Client: The target is a toxin from cyanobacteria (Cyanophyceae), possibly just one domain of it: MNQVFKRPLAETDLDEIWDYIAEDSPERAANFLRKLYTKMQILVASPNIGRKRDELAPGLRSFPYGNYVIFYVPTENGIDVVRVLQGSRDVEQVFQSTEDKAETE

The starting binder is a nanobody, numbered sequentially along its chain: QWQLVESGGGLVQAGGSLRLSCTASGFTFSTANSGWYRQTAGNEREWVAFIRRTGHITYADSVKGRFTISRDNAKNTVYLQMNSLKPEDTAVYYCAAVDIHWDVEFHWGQGTPVTVSS

Predicted starting complex, target first:
């Protein structure tokens, strides 16, 4: 059963990750995303292992993977993936914008 | 669930052209990343050309300028136009598709053999 929900902006983030990696190889892009999704399943089983990020949004947690960070909110039966961003991004600016954009999709 | 059916393979002389087609059922190509791979005996499958659901296209260096991938959403079909064929293009060509928002598994057609003779 899939207990991982992805918000529209998180799906856009994943498209961008594919596009960046797949310039070298679609297999590398698929392998990276598959491992990323395996990490999301680990977060379903142990949703509190991510760092609390309530300063960015209520209930938000973050968990790093490679050069990226998974931003999610634990739910009763899994996780709600809010964004998947490069670790160098200015997340405070992103989350201010994300609140406005997530509601339009 | 997903089914991919290739056609258009065959025997062609060097310098010739072939057009491969891949028709999908169980999903639409407009929502998937899809493309073509090829495999020679004793070797791993190698990617040839890919078109993303966003429309972005990439080619392997060995086929750039000779091969063109395209998608016809009305026919739910992806094409590979292969021009200026060389004997080293001889392989079984496979259609592939992946939905990166679900399970990120490649789904494969049965393969269509292409032989390029000298």
């Amino acid at each position: 059963m899939n207990q991982v929900f992805k918000r529209p902006l998180a799906e856009t983030d994943l498209d961008e990750i594919w596009d960046y990696i797949a310039e070298d190889s679609p297999e590398r892009a698929a392998n990276f995303l598959r491992k990323l999704y395996t990490k999301m399943q680990i977060l379903v089983a142990s949703p509190n292992i991510g760092r609390k990020r309530d300063e960015l949004a209520p209930g938000l947690r973050s968990f790093p993977y490679g050069n990226y960070v998974i931003f999610y909110v634990p739910t009763e039966n899994g996780i709600d993936v809010v964004r998947v961003l490069q670790g160098s991004r200015d997340v405070e600016q992103v989350f201010q914008s994300t609140e406005d954009k997530a509601e339009t999709e | 669930q997903w089914q991919l059916v290739e056609s258009g393979g065959g025997l062609v002389q060097a310098g010739g052209s072939l057009r491969l087609s891949c028709t999908a059922s169980g999903f639409t190509f407009s929502t998937a990343n899809s493309g073509w791979y090829r495999q020679t005996a004793g070797n791993e499958r190698e990617w040839v050309a890919f078109i993303r659901r966003t429309g972005h296209i990439t080619y392997a260096d060995s086929v750039k300028g000779r091969f063109t991938i395209s998608r016809d959403n009305a026919k739910n079909t992806v094409y590979l136009q292969m021009n200026s064929l060389k004997p080293e293009d001889t392989a079984v060509y496979y259609c592939a598709a992946v939905d990166i928002h679900w399970d990120v598994e490649f789904h494969w057609g049965q393969g269509t053999p292409v032989t390029v003779s000298s």

Where do they meet?

Consultant: On a mostly helical face of the target, where W18, P26, A30, L33 and Y37 offer hydrophobic surface, bordered by acidic E11, D15, D19, E23 and E27 and basic R34. Every structure and binding outcome here is computed rather than measured.

Client: Call the best design so far the baseline. With V98G and H101N in CDR3, does the binder hold on any differently?

Consultant: Yes, it is predicted to lose much of its hold. V98 rests against target W18, while H101 hydrogen-bonds to target D15. Glycine presumably leaves a hydrophobic gap, but the variant cannot be placed reliably.

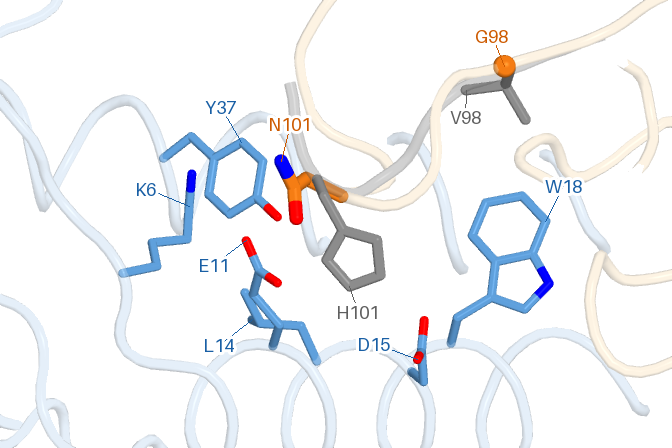
V98G and H101N laid onto the earlier pose, with old side chains gray, new ones orange, and target residues including D15 and W18 blue. Dashes in these pictures mark polar contacts in a single prediction; a bond that most other predictions lack is treated as absent in the text.

Client: Would I100L with V104E bind better or worse?

Consultant: Far worse, by prediction, with no dependable pose. I100 touches target W18 and L33, and V104 touches target A30, L33 and Y37. A charge may be unwelcome on that patch, though leucine's different shape could also matter.

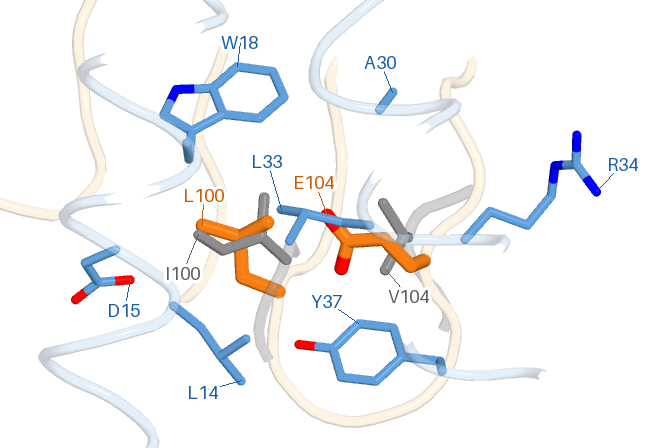
I100L and V104E beside target W18, L33 and Y37.

Client: Where does F50Q with H101Q stand?

Consultant: Level with the baseline in predicted binding, so neither is kept. Q50 trades ring contact with target W18 for a hydrogen bond, and Q101 preserves the bond to target D15. Binder Y37 loses target E27.

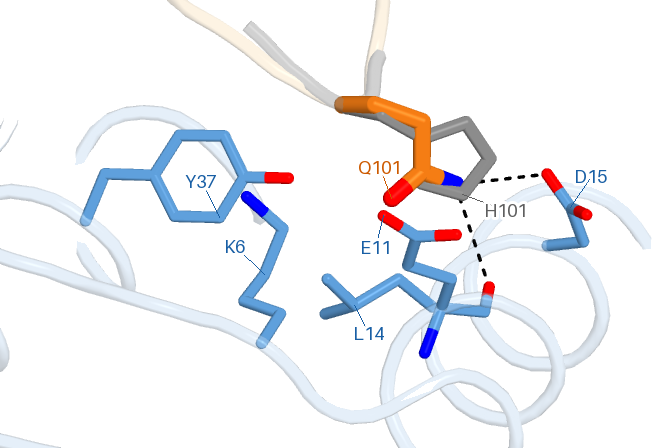
H101Q beside target K6, E11 and D15.

Client: Which binds more tightly, the baseline or V98I with W102D?

Consultant: The variant is predicted to, and becomes the baseline. I98 keeps target W18 with a larger hydrophobic group. W102 only grazes target Y37, and D102 has no lasting partner. Binder E105 gains a salt bridge to target R34, so the benefit may be partly indirect.

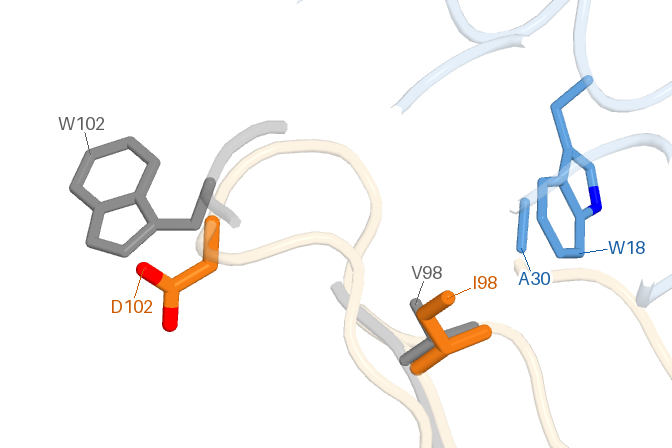
V98I and W102D with target W18 and A30.

Client: Would T58V with I100V help or hurt?

Consultant: Hurt, the prediction says. Position 58 touches target E23 either way, while the shorter V100 keeps target W18 and L33 but no longer reaches D15.

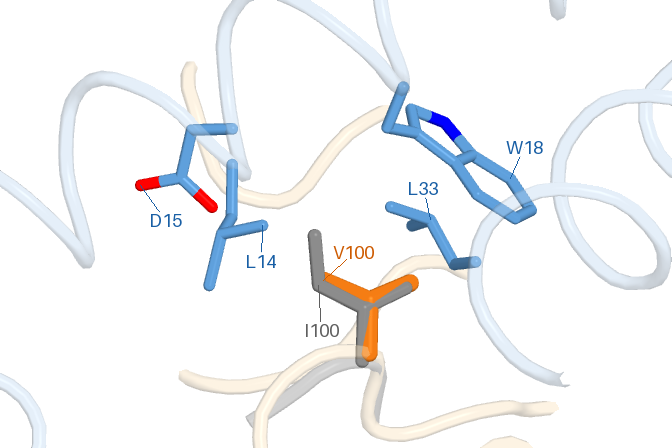
I100V beside target D15, W18 and L33.

Client: Does swapping in T58F and V104M change the hold?

Consultant: Yes, the predicted hold falls sharply. T58 lies against target E23, and V104 against target A30, R34 and Y37. Both replacements are bulkier and may crowd these spots, but the resulting pose is uncertain.

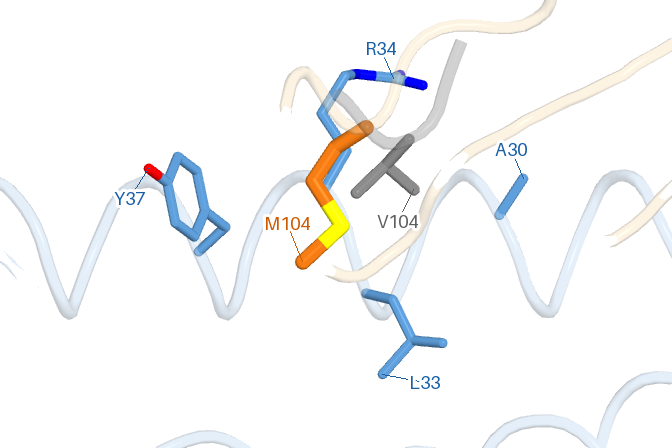
V104M beside target A30, R34 and Y37.

Client: Is H101Y with F106Y better or worse?

Consultant: Worse, as modelled. Y101 adds contact with target L14, but Y106 loses target P26 and E27, keeping only A30. Binder I100 and V104 also lose target Y37, suggesting the loop sits less well.

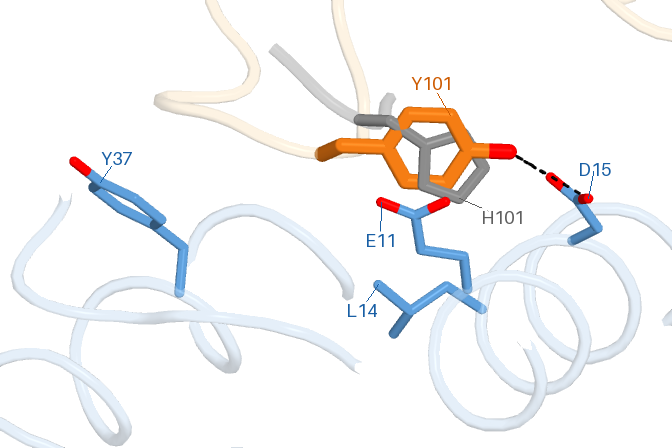
H101Y beside target E11, L14 and D15.

Client: Where does a step to T58Q and I100T land?

Consultant: Far behind the baseline in predicted binding, without a trustworthy pose. T58 touches target E23, and I100 covers target W18 and L33, a surface that small, polar threonine probably suits poorly.

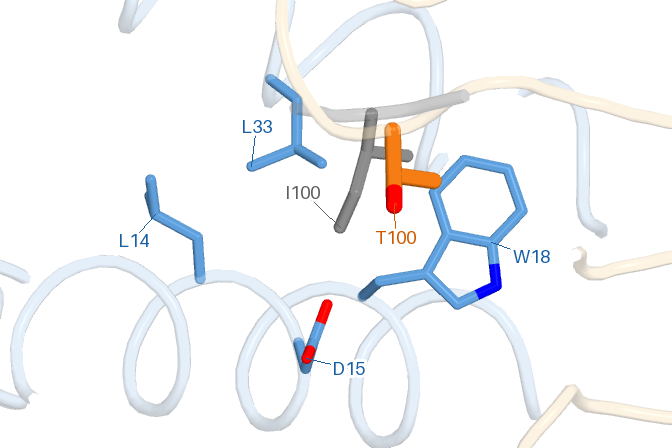
I100T beside target W18 and L33.

Client: Compare A32V plus T54Y with the baseline: which is tighter?

Consultant: The variant, by prediction, so both carry forward. Position 32 in CDR1 has no steady contact either way, and Y54 in CDR2 exchanges a hydrogen bond to target D19 for a brush with D15. The contacts don't explain the gain.

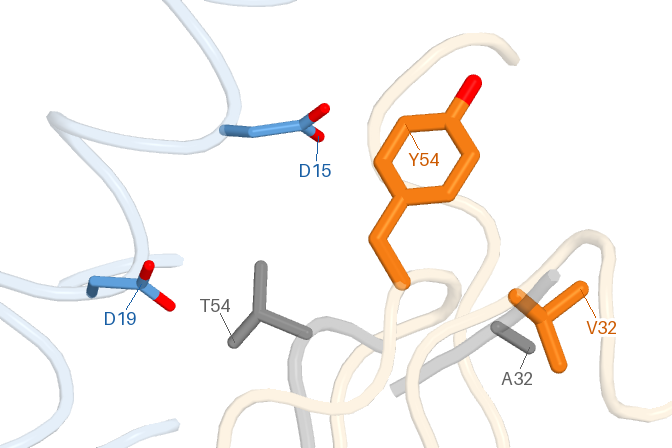
T54Y and A32V with target D15 and D19.

Client: Would H56K with V104A help or hurt?

Consultant: They are predicted to help, and join the baseline. K56 only skims target D19, which H56 leans on. A104 gives up valine's packing but keeps its backbone hydrogen bond to target R34. Binder I98 now reaches target A30, and H101 bonds to target K6 and E11, so alanine may let CDR3 settle closer.

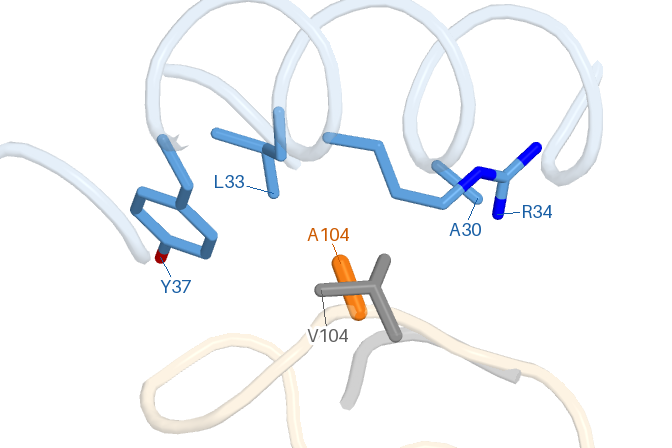
V104A beside target A30, R34 and Y37.

Client: With Y54H and A104I, does it hold differently?

Consultant: Yes, it is expected to lose hold. H54 leaves target D15. I104 touches target A30, L33, R34 and Y37, yet those new contacts of binder I98 and H101 disappear. More contact at one position can come with less elsewhere.

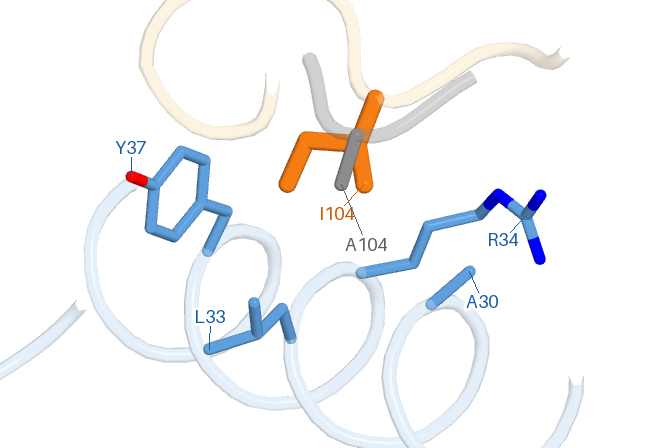
A104I beside target A30, L33, R34 and Y37.

Client: Would Y54N with A104Y do better or worse?

Consultant: Far worse, as computed. N54 also leaves target D15. Y104 reaches target W18 and L33, while binder I100 loses L33 and I98 loses A30, as though the ring displaces its neighbours.

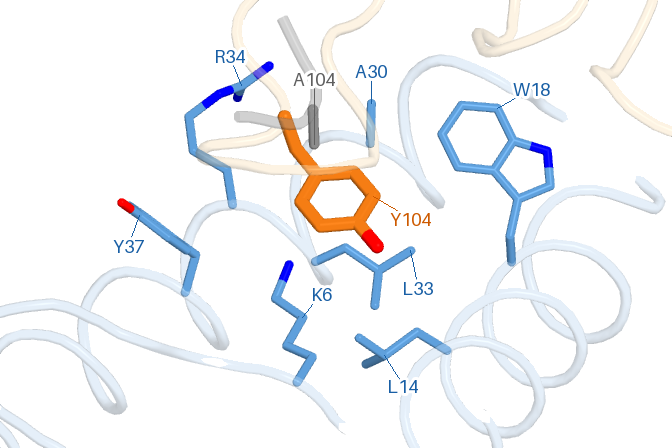
A104Y beside target W18, L33 and R34.

Client: Where does R52I with E105N stand?

Consultant: Behind the baseline, by prediction. R52 forms a salt bridge with target D19, and E105 with target R34. Both neutral replacements leave only glancing contact.

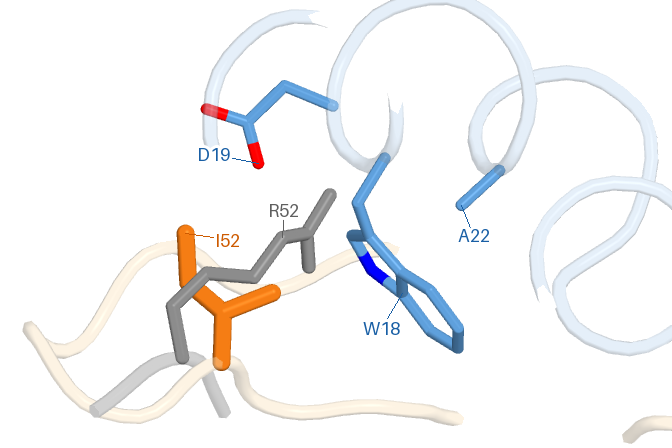
R52I beside target W18 and D19.

Client: Which binds more tightly, R52S with Y54T or the baseline?

Consultant: The variant has the tighter predicted binding and becomes the baseline. R52's salt bridge goes, but S52 and the restored T54 both hydrogen-bond to target D19, and binder R53 gains packing against target D15. Short hydroxyl side chains seem to serve D19 well without a charge.

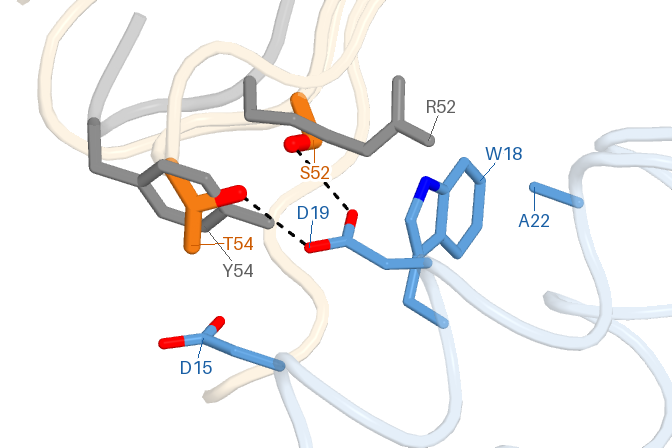
R52S and Y54T beside target D15 and D19.

Client: Would N33Y with K56A help or hurt?

Consultant: Hurt badly, the prediction says. Y33 keeps target W18 and adds hydrogen bonds to D15 and D19, but binder S52 loses its bond to D19. A56 forfeits lysine's salt bridge to target E23. Either replacement could be responsible.

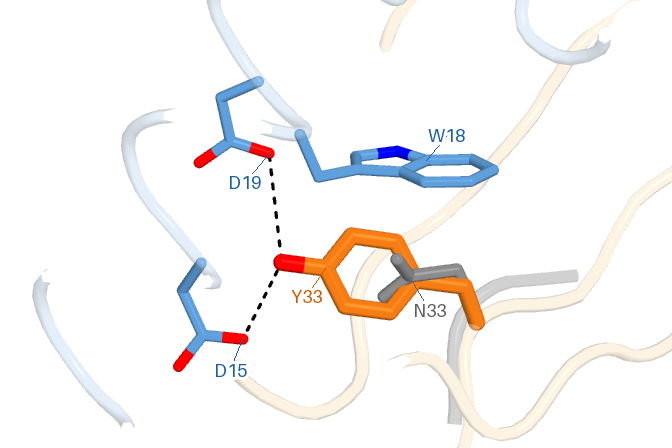
N33Y beside target D15, W18 and D19.

Client: Do F50I and R53H alter the hold?

Consultant: Not really, as modelled, so the baseline stays. I50 keeps target P26 but loses W18, and H53 meets target D15 with a hydrogen bond instead of a salt bridge. Binder I100 regains D15, perhaps compensating.

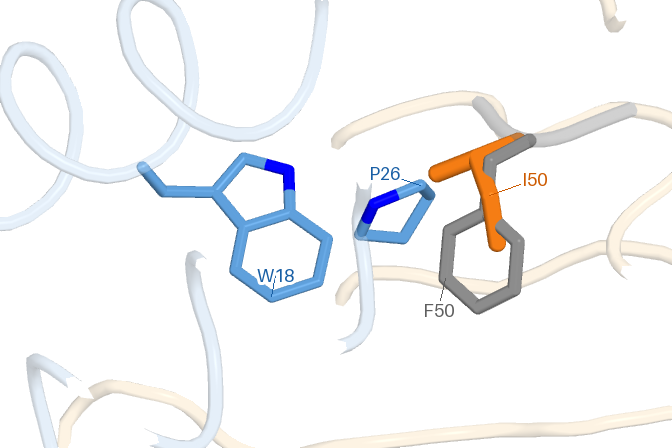
F50I beside target W18 and P26.

Client: Is R53H with I100K better or worse?

Consultant: Far worse in predicted binding. H53 again bonds to target D15. K100 forms a salt bridge there too, but abandons target W18 and L33. Since the previous step tolerates R53H, that lost hydrophobic cover is the likelier cause.

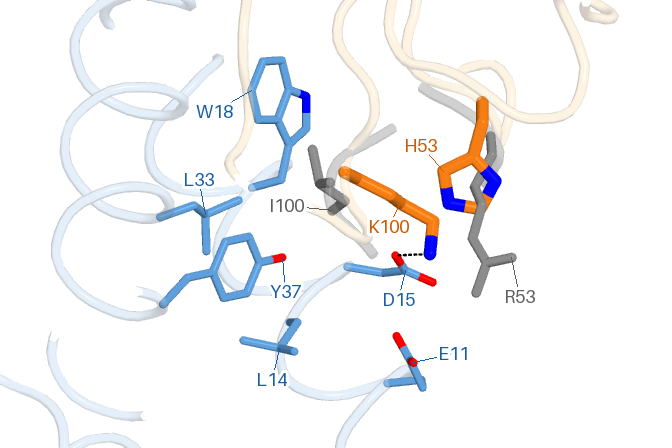
I100K and R53H beside target D15, W18 and L33.

Client: Where does R53Y with E105L stand?

Consultant: Far behind the baseline, as computed. Y53 loses target D15 altogether, and L105 touches target R34 but cannot pair with its charge. Losing both salt bridges plausibly explains the drop.

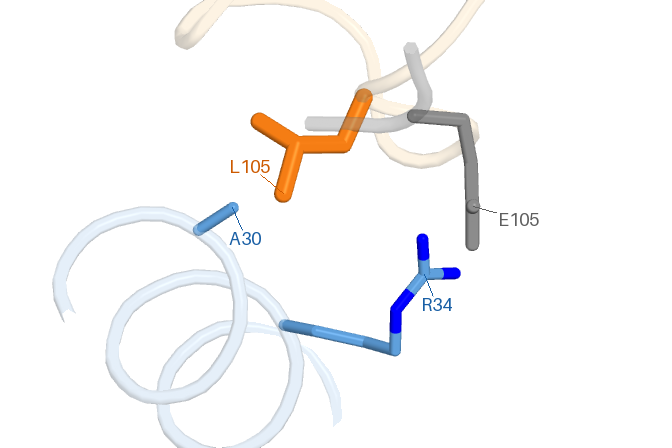
E105L beside target A30 and R34.

Client: Compare F50L plus H101R with the baseline: which is tighter?

Consultant: The baseline is predicted to be. L50 loses target W18. R101 makes salt bridges with target E11 and D15 in place of hydrogen bonds, but drops the backbone bond to target K6. Matching charges evidently isn't enough here.

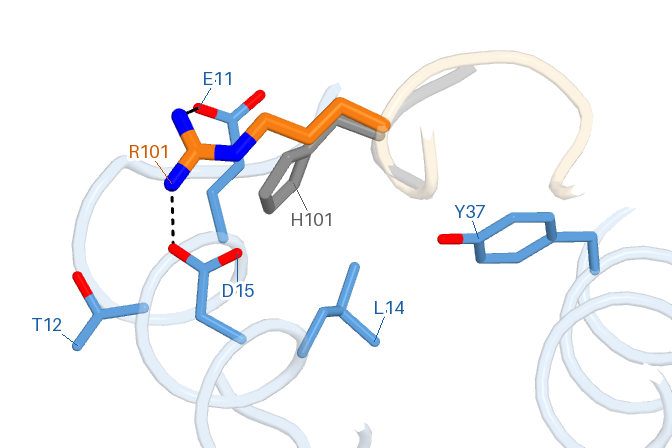
H101R beside target E11 and D15.

Client: Which design is best overall?

Consultant: The one carrying A32V, R52S, H56K, V98I, W102D and V104A. Its interface is confidently modelled, and its predicted binding is far better than the start's: QWQLVESGGGLVQAGGSLRLSCTASGFTFSTVNSGWYRQTAGNEREWVAFISRTGKITYADSVKGRFTISRDNAKNTVYLQMNSLKPEDTAVYYCAAIDIHDDAEFHWGQGTPVTVSS

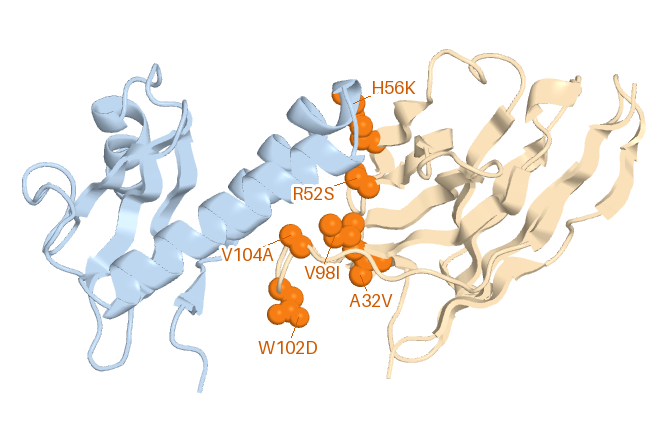
The final complex, with the target pale blue, the binder pale orange and side chains that differ from the start as orange spheres.

Client: So what does this target want from a binder?

Consultant: The replacements come in pairs, so individual roles are inferred. The predictions favor a hydrophobic centre, with binder I98 and I100 over target W18, A30 and L33, and binder F106 against target P26. At binder 104 they favor little alanine, which bonds to target R34 through its backbone. Binder position 50 is more forgiving.

Around that centre, they favor polar partners for the target's charges: binder S52 and T54 for D19, K56 for E23, E105 for R34, and, for D15, arginine or histidine at 53 with histidine or glutamine at 101. They disfavor replacing I100, putting bulk or charge at 104, and stripping the surrounding salt bridges without supplying hydrogen bonds in their place.